# Antibody Fv design against ribosomal protein eL14

The binder covered the C-terminal part of large ribosomal subunit protein eL14 from Methanococcus maripaludis: a loop rich in charged residues, a helix bearing acidic side chains and alanines, and a short hydrophobic tail. All structures and effects on binding described here came from computational prediction, and none was measured in a laboratory.

Target sequence: MAAIEVGRVCIKTLGREAGNTCVIVEVLDKNFVVIDGSVKRRRCNLKHVEPTDKKVDLEKAASTEEVKLALDAAGLL

Starting design: VH: QVQLVQSGAEVKKPGASVKVSCKASGYTFDSYQWNWMRQAPGQGLEWMGWIYVSVGKDTYADKFQGRVTFTLDTSISTAYMELSRLRSDDTAVYYCARFGFFRRPDLNYWGQGTLVTVSS VL: DVVMTQSPLSLPVTLGQPASISCRSSQSLVFVSGFYVLHWYLQKPGQSPQLLIYLASKRASGVPDRFSGSGSGTDFTLKISRVEAEDVGVYYCMQFMHKYATFGQGTKLEIK

Co-folded model of the target and the binder:
């Protein structure tokens, strides 16, 4: 079960960055999150990401640097 | 506040295995990267590897490949390191540690260490 | 494998004097612009290691400002501006890039 939460690893499914690994850094509402990682940080509709079963240790409002460090330490970057 | 409490000292014979436990208090522990280190008497720190259950990965330093296994029991908030086919040069203090990513290593927590003595 | 080499391995220092410890990596530790995944730990006698400096130059919470870290690429330095008795112990640098960590050999700081 893949909860929508900070630290959830996702794959972007739409747009120029489709196929790229990202992570939820903030949950905005039932339809929108903020993502970062191997995508540019942005507000994103949940329909445009595929949550995975993977989760990294990340505080909400983490900077892009913190996101990339967390992914690298976990062998996901 | 997170605290890591390790199991007590062990004496083993060559060829045996040892399983060191590391109990964490406070928080869910499958969501963190758990590192294991050791330190032979009078020697420096040596990294053995990590387990990261929520990512579905583990990693072992090359020296320990095939001899060490990391596991996590979330029901009792306890991480384990098992080292097999022990040799006298495996005598060391073994440490578990949680390395945090947000707030960087500011939130590094280390266990108190577990002495494992391997002797005939 | 990334090899971390510290010098000196033994560092006798007079109270109140500065101390400097060098750490060299066999590979560049640059991660993102201006950030180096290089950390410094102090292990006081009879204790577990504790973090002093992370990302080459950032002091961990509660670490006195007499401790500073610097360096880039492959060469890193920990400095203590005025050594106090409580600074005795073994200092380790550690790199943690690309899922693997390695420690330097350690530098034993003693008051002479």
């Amino acid at each position: 079960m893949a909860a929508i939460e900070v630290g959830r690893v996702c794959i972007k499914t739409l747009g120029r960055e489709a196929g790229n690994t990202c992570v939820i850094v903030e949950v905005l509402d039932k339809n929108f999150v903020v993502i970062d990682g191997s995508v540019k940080r942005r507000r994103c509709n949940l329909k445009h990401v595929e949550p995975t079963d993977k989760k990294v240790d990340l505080e909400k409002a983490a900077s892009t640097e913190e996101v990339k460090l967390a992914l690298d330490a976990a062998g996901l970057l | 506040q997170v605290q890591l409490v390790q199991s007590g000292a062990e004496v083993k014979k060559p060829g045996a295995s040892v399983k060191v436990s590391c109990k964490a208090s406070g928080y869910t522990f499958d969501s963190y990267q758990w590192n294991w280190m050791r330190q032979a008497p009078g020697q420096g720190l040596e990294w053995m590897g990590w387990i990261y259950v929520s990512v579905g990965k583990d990693t072992y330093a090359d020296k320990f490949q095939g001899r060490v296994t990391f596991t996590l029991d979330t029901s009792i908030s306890t991480a384990y390191m098992e080292l097999s086919r022990l040799r006298s040069d495996d005598t060391a203090v073994y440490y578990c540690a949680r390395f945090g990513f947000f707030r960087r290593p500011d939130l590094n927590y280390w266990g108190q260490g577990t002495l494992v003595t391997v002797s005939s | 494998d990334v090899v971390m080499t510290q010098s000196p391995l033994s560092l006798p220092v007079t109270l109140g004097q500065p101390a400097s410890i060098s750490c060299r990596s066999s590979q560049s530790l640059v991660f993102v612009s201006g950030f180096y995944v290089l950390h410094w730990y102090l292990q006081k006698p009879g204790q577990s290691p504790q973090l002093l400096i992370y990302l080459a130059s950032k002091r961990a919470s509660g670490v006195p400002d007499r401790f500073s870290g610097s360096g880039s690429g492959t060469d890193f330095t920990l400095k203590i501006s005025r050594v106090e008795a409580e600074d005795v112990g073994v200092y380790y640098c550690m790199q943690f890039m690309h899922k693997y960590a390695t420690f330097g050999q350690g530098t034993k700081l003693e008051i002479k």

Numbering is sequential along each chain. Binder residues are marked heavy or light, and all others belong to the target. At the start, the heavy chain lay along the K54 to E59 loop and around A73 and A74, while the light chain covered the helix at E65, K68, L69 and D72.

Step 1. With R to L at position 104 in heavy CDR3 and F to L at position 31 in light CDR1, computed binding went down sharply. Heavy R104 had made no lasting contact, whereas light F31 had rested against K68, L69, D72 and L77. The mutant could not be placed reliably on the target, so its contacts offered no explanation. Both mutations were dropped.

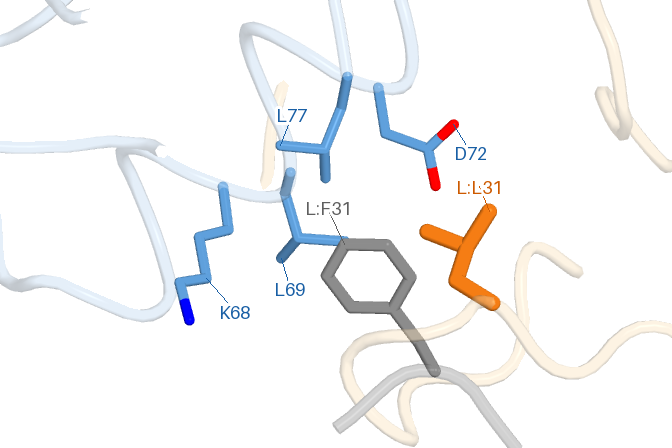
F to L at light position 31 with target K68, L69, D72 and L77, showing the old side chain in gray, the new one in orange and target residues in blue. These views use one predicted model apiece and draw its polar contacts as dashes; the description keeps to bonds found in a majority of the models.

Step 2. Light CDR3 received M to F at position 97 and H to R at position 98, and computed binding went up. Light M97 had only grazed D72, but the phenylalanine packed against it. Light R98 kept the backbone hydrogen bond to D72 while giving up the one made by the histidine side chain, and heavy F101 gained contact with L69. Closer packing on the helix may have outweighed the lost bond. This became the best design so far.

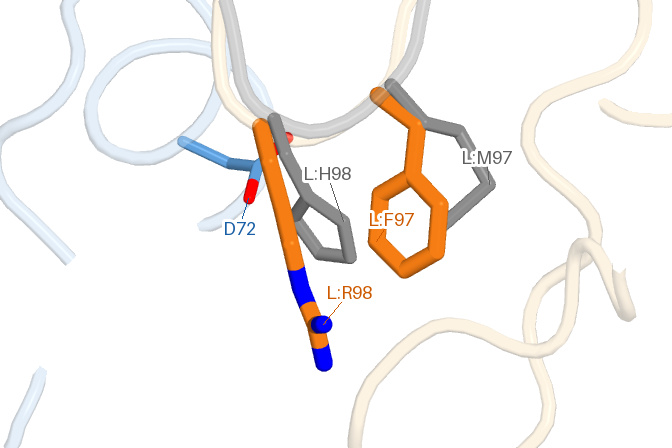
M to F at light position 97 and H to R at light position 98, with target D72.

Step 3. Computed binding held about level after S to A at position 54 in heavy CDR2 and F to R at position 102 in heavy CDR3. The alanine kept the backbone pairing with K55 but lost the serine's additional hydrogen bond and packing there. Heavy F102 had merely brushed E66, whereas the arginine lay along D57, L58 and E59 and formed salt bridges with the acids. Gain and loss may have cancelled, and neither mutation was kept.

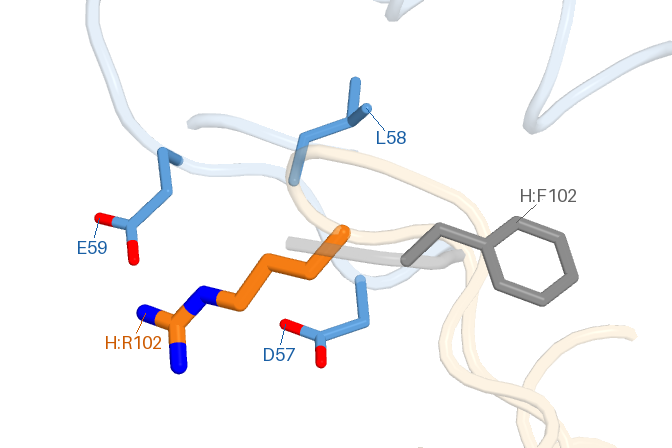
F to R at heavy position 102 with target D57, L58 and E59, the old binder overlaid on the new pose.

Step 4. F to I at position 35 in light CDR1 and K to G at position 99 in light CDR3 left computed binding about the same. The isoleucine retained the ring's contact with E65 and also reached L69. The glycine lost the lysine's packing on G75 but preserved the backbone hydrogen bond with D72, suggesting that the main chain mattered most there. The pair was not carried forward.

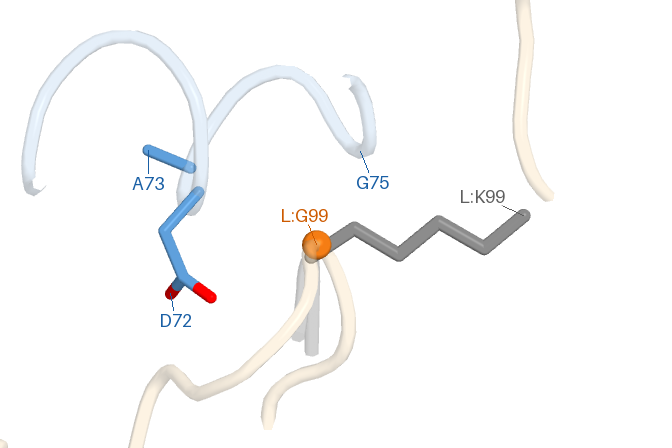
K to G at light position 99, with target D72, A73 and G75.

Step 5. The heavy chain took S to A at position 54 and, in CDR3, R to G at position 103 and N to F at position 108. Computed binding went down steeply. Heavy R103, by then bonded to the A61 backbone and salt-bridged to E66, gave way to a glycine that paired with the D57 backbone. Heavy A54 again kept only its backbone bond to K55, and heavy position 108 had no stable contact before or after. The combined polar losses may have been responsible, and the set was discarded.

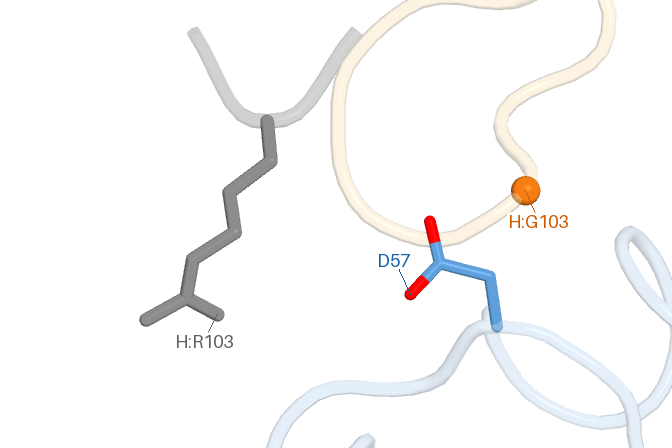
R to G at heavy position 103 with target D57, the old binder overlaid on the new pose.

Step 6. Y to R at position 32 in heavy CDR1, F to K at position 101 in heavy CDR3 and F to I at light position 31 sent computed binding up. Heavy R32 added a salt bridge to D57, where the tyrosine had only packed. Heavy F101 had sat on L69 and A73, but the lysine turned to form salt bridges with D57 and E59, while heavy R98 lost its bridge to D57. Light I31 stayed on K68 and D72 and exchanged L77 for L69. Positive charge facing the acidic loop plausibly helped, though no mutation was tested alone. All three entered the best design so far.

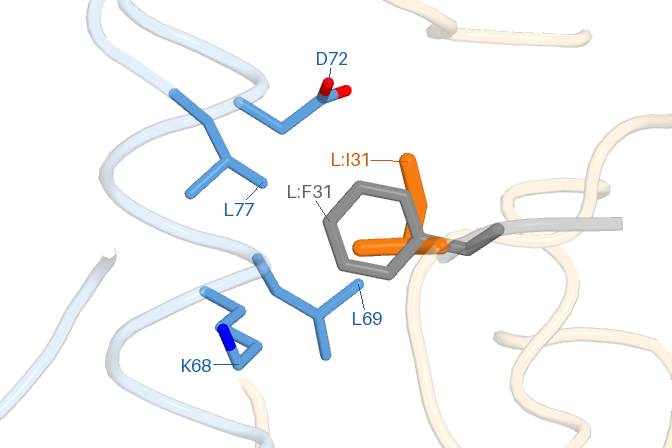
F to I at light position 31, with target K68, L69, D72 and L77.

Step 7. In the heavy chain, R to H at position 32, K to A at position 57 in CDR2 and R to G at position 103 made little difference to computed binding. The histidine replaced the D57 salt bridge with a hydrogen bond, and the alanine lost the lysine's bonds to the A74 and G75 backbone. The glycine gave up K60, A61 and E66 for backbone pairing with D57. New packing by heavy F99 on A73 and heavy F102 on L58 and E59 may have compensated. The step 6 design stayed.

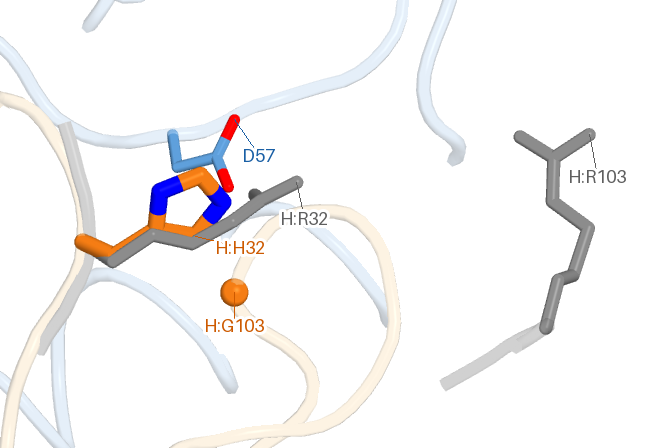
R to G at heavy position 103 and R to H at heavy position 32 with target D57, the old binder overlaid on the new pose.

Step 8. After V to L at position 55 in heavy CDR2, K to H at heavy position 101 and S to H at position 33 in light CDR1, computed binding went far down. The leucine still touched V56 and L76 and added a backbone bond to K54, while light position 33 remained without a stable contact. Heavy H101 packed on D57 and bonded to its backbone but lacked the lysine's salt bridges. Histidine is mostly uncharged at neutral pH, so lost charge was a likely contributor, even though heavy R98 regained D57. None of these was kept.

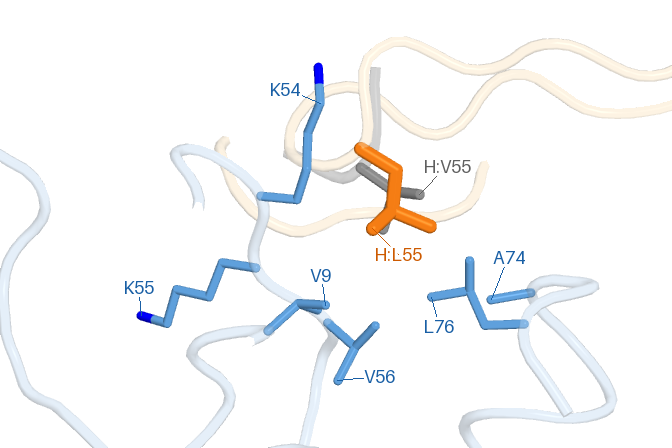
V to L at heavy position 55, with target V9, K54, K55, V56, A74 and L76.

Step 9. Computed binding was essentially unchanged by R to H at heavy position 32, F to I at light position 35 and K to A at light position 99. Heavy H32 again hydrogen-bonded to D57 in place of a salt bridge, and light I35 added L69 to its E65 contact. Light A99 lost G75 but held the backbone bond with D72. These positions appeared tolerant, and the best design so far stood.

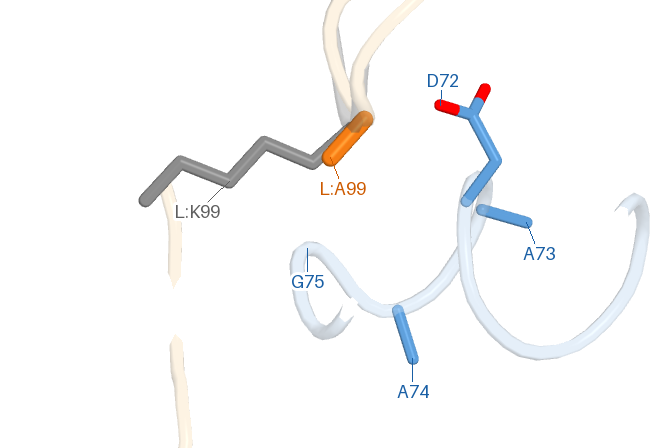
K to A at light position 99, with target D72, A73, A74 and G75.

Step 10. R to K at heavy position 32, F to K at light position 97 and R to H at light position 98 brought computed binding down. Heavy K32 preserved the D57 salt bridge, light K97 only skimmed D72, as the phenylalanine by then did, and light H98 restored a side-chain hydrogen bond to D72. These contacts did not explain the decline, though packing lost by heavy S54 on K55 and light F96 on A73 may have contributed. The mutations were set aside.

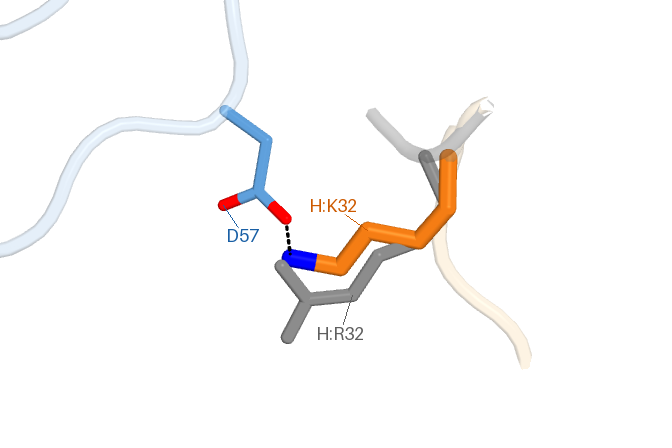
R to K at heavy position 32, with target D57.

Step 11. The heavy chain received V to S at position 55, K to H at position 101 and R to Y at position 103, and computed binding went down by a wide margin. No dependable pose emerged, and the set was dropped. The valine had covered V56 and L76, and the two basic residues had paired with D57, E59 and E66. Removing hydrophobic contact and positive charge together was probably too costly.

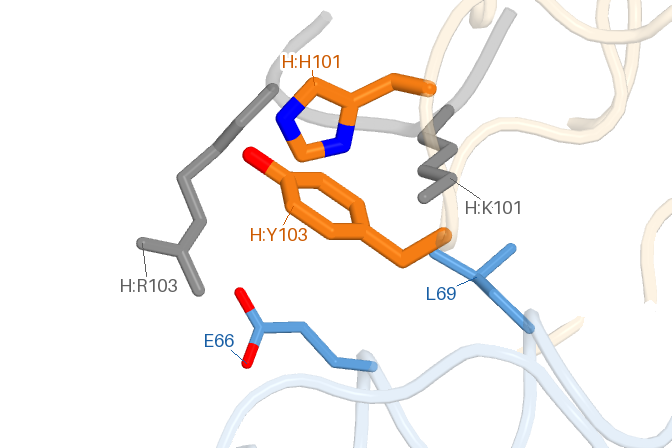
R to Y at heavy position 103 and K to H at heavy position 101 with target E66 and L69, the old binder overlaid on the new pose.

Step 12. With K to R at heavy position 101, F to K at heavy position 102 and V to R at position 32 in light CDR1, computed binding went down sharply. Heavy R101 lost the lysine's salt bridges and scarcely reached E59. Heavy K102 only brushed E66, where the ring had packed on E66 and L69, and light R32 lost the valine's hold on E65 and K68. Extra positive charge seemed of little use unless the side chains fitted. None was retained.

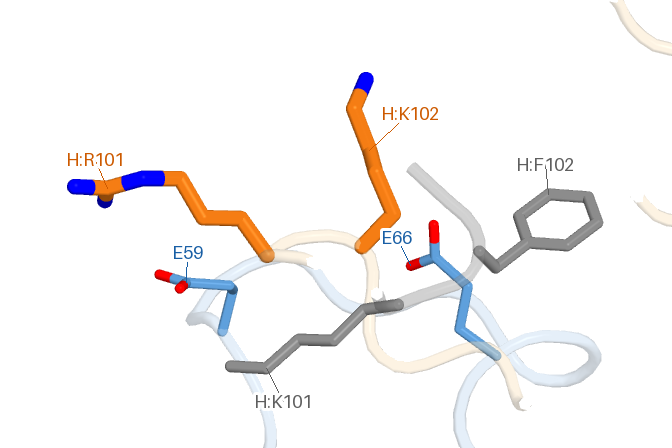
K to R at heavy position 101 and F to K at heavy position 102 with target E59 and E66, the old binder overlaid on the new pose.

Step 13. S to N at position 31 in heavy CDR1, S to A at heavy position 54 and R to P at heavy position 104 took computed binding down. Heavy N31 remained marginal at K55, heavy A54 again lost the serine's extra contacts there, and the proline lost a faint contact with E59. Heavy K101 also lost its E59 salt bridge and heavy F102 left E66, perhaps because proline reshaped the loop. The step 6 design remained the best so far.

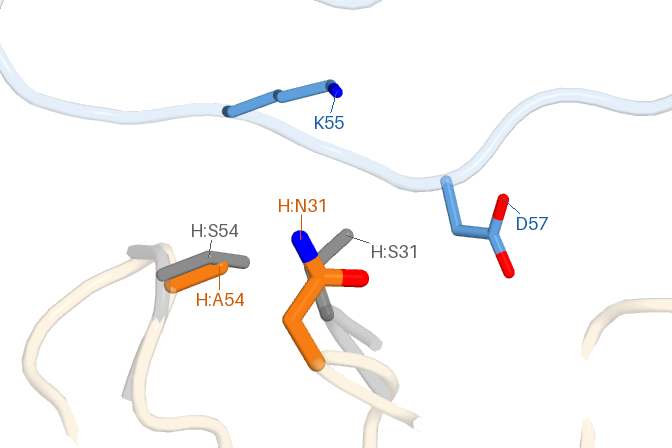
S to A at heavy position 54 and S to N at heavy position 31, with target K55 and D57.

Step 14. F to R at heavy position 102, R to G at heavy position 103 and K to G at light position 99 moved computed binding up. Heavy R102 lay along D57, L58 and E59, whereas the ring had sat on E66 and L69. Heavy G103 gave up the arginine's bonds to K60, A61 and E66 and only grazed the target, and light G99 lost G75 but kept its backbone bond with D72. Heavy F99 gained A73, while heavy R32 left D57. Each mutation had appeared earlier without a gain, so context probably mattered, with heavy G103 perhaps giving the neighbouring arginine room. All three were kept.

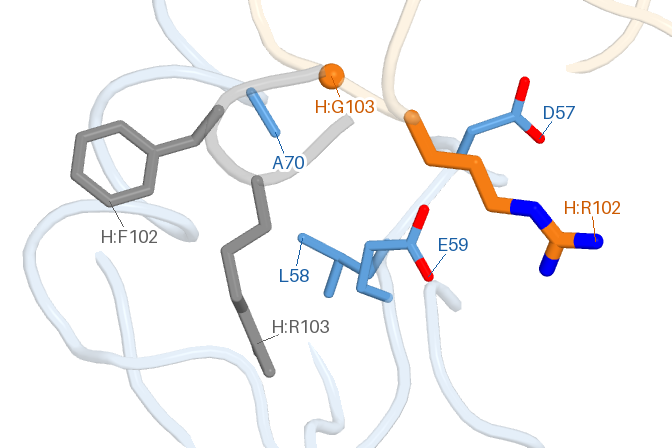
R to G at heavy position 103 and F to R at heavy position 102 with target D57, L58, E59 and A70, the old binder overlaid on the new pose.

The step 14 design was the best overall, with computed binding far above the start and a confidently predicted interface. It carried heavy R32, K101, R102 and G103 and light I31, F97, R98 and G99.

Final design: VH: QVQLVQSGAEVKKPGASVKVSCKASGYTFDSRQWNWMRQAPGQGLEWMGWIYVSVGKDTYADKFQGRVTFTLDTSISTAYMELSRLRSDDTAVYYCARFGKRGRPDLNYWGQGTLVTVSS VL: DVVMTQSPLSLPVTLGQPASISCRSSQSLVIVSGFYVLHWYLQKPGQSPQLLIYLASKRASGVPDRFSGSGSGTDFTLKISRVEAEDVGVYYCMQFFRGYATFGQGTKLEIK

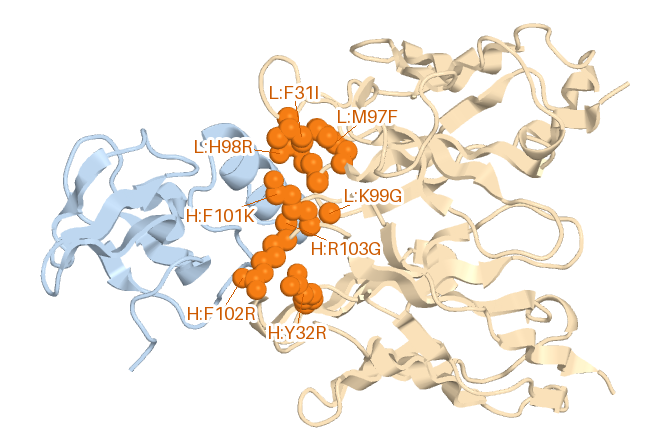
The final complex, with the target in pale blue, the binder in pale orange and side chains that differ from the start as orange spheres.

The predictions favored well-placed positive side chains in heavy CDR3, facing D57, E59 and E66. Heavy K101 ended up salt-bridged to E66, with heavy R102 along the acidic loop and a glycine after it. Every set that replaced heavy K101 with histidine or arginine sent computed binding far down, although other mutations always came along.

They also favored a heavy CDR2 that hydrogen-bonded to the target backbone through Y52, S54 and K57, with hydrophobic heavy V55 on V56 and aromatic heavy W50 and F99 over A74 and A73. On the helix, the preferred design used hydrophobic light I31, V32, F35 and L55, and held D72 through the backbone of light positions 98 and 99, where a small residue sufficed at 99. The changes to avoid, all judged in combinations, were replacing heavy K101, removing the hydroxyl of heavy S54, and putting polar or charged residues in place of heavy V55, light V32 or light F97.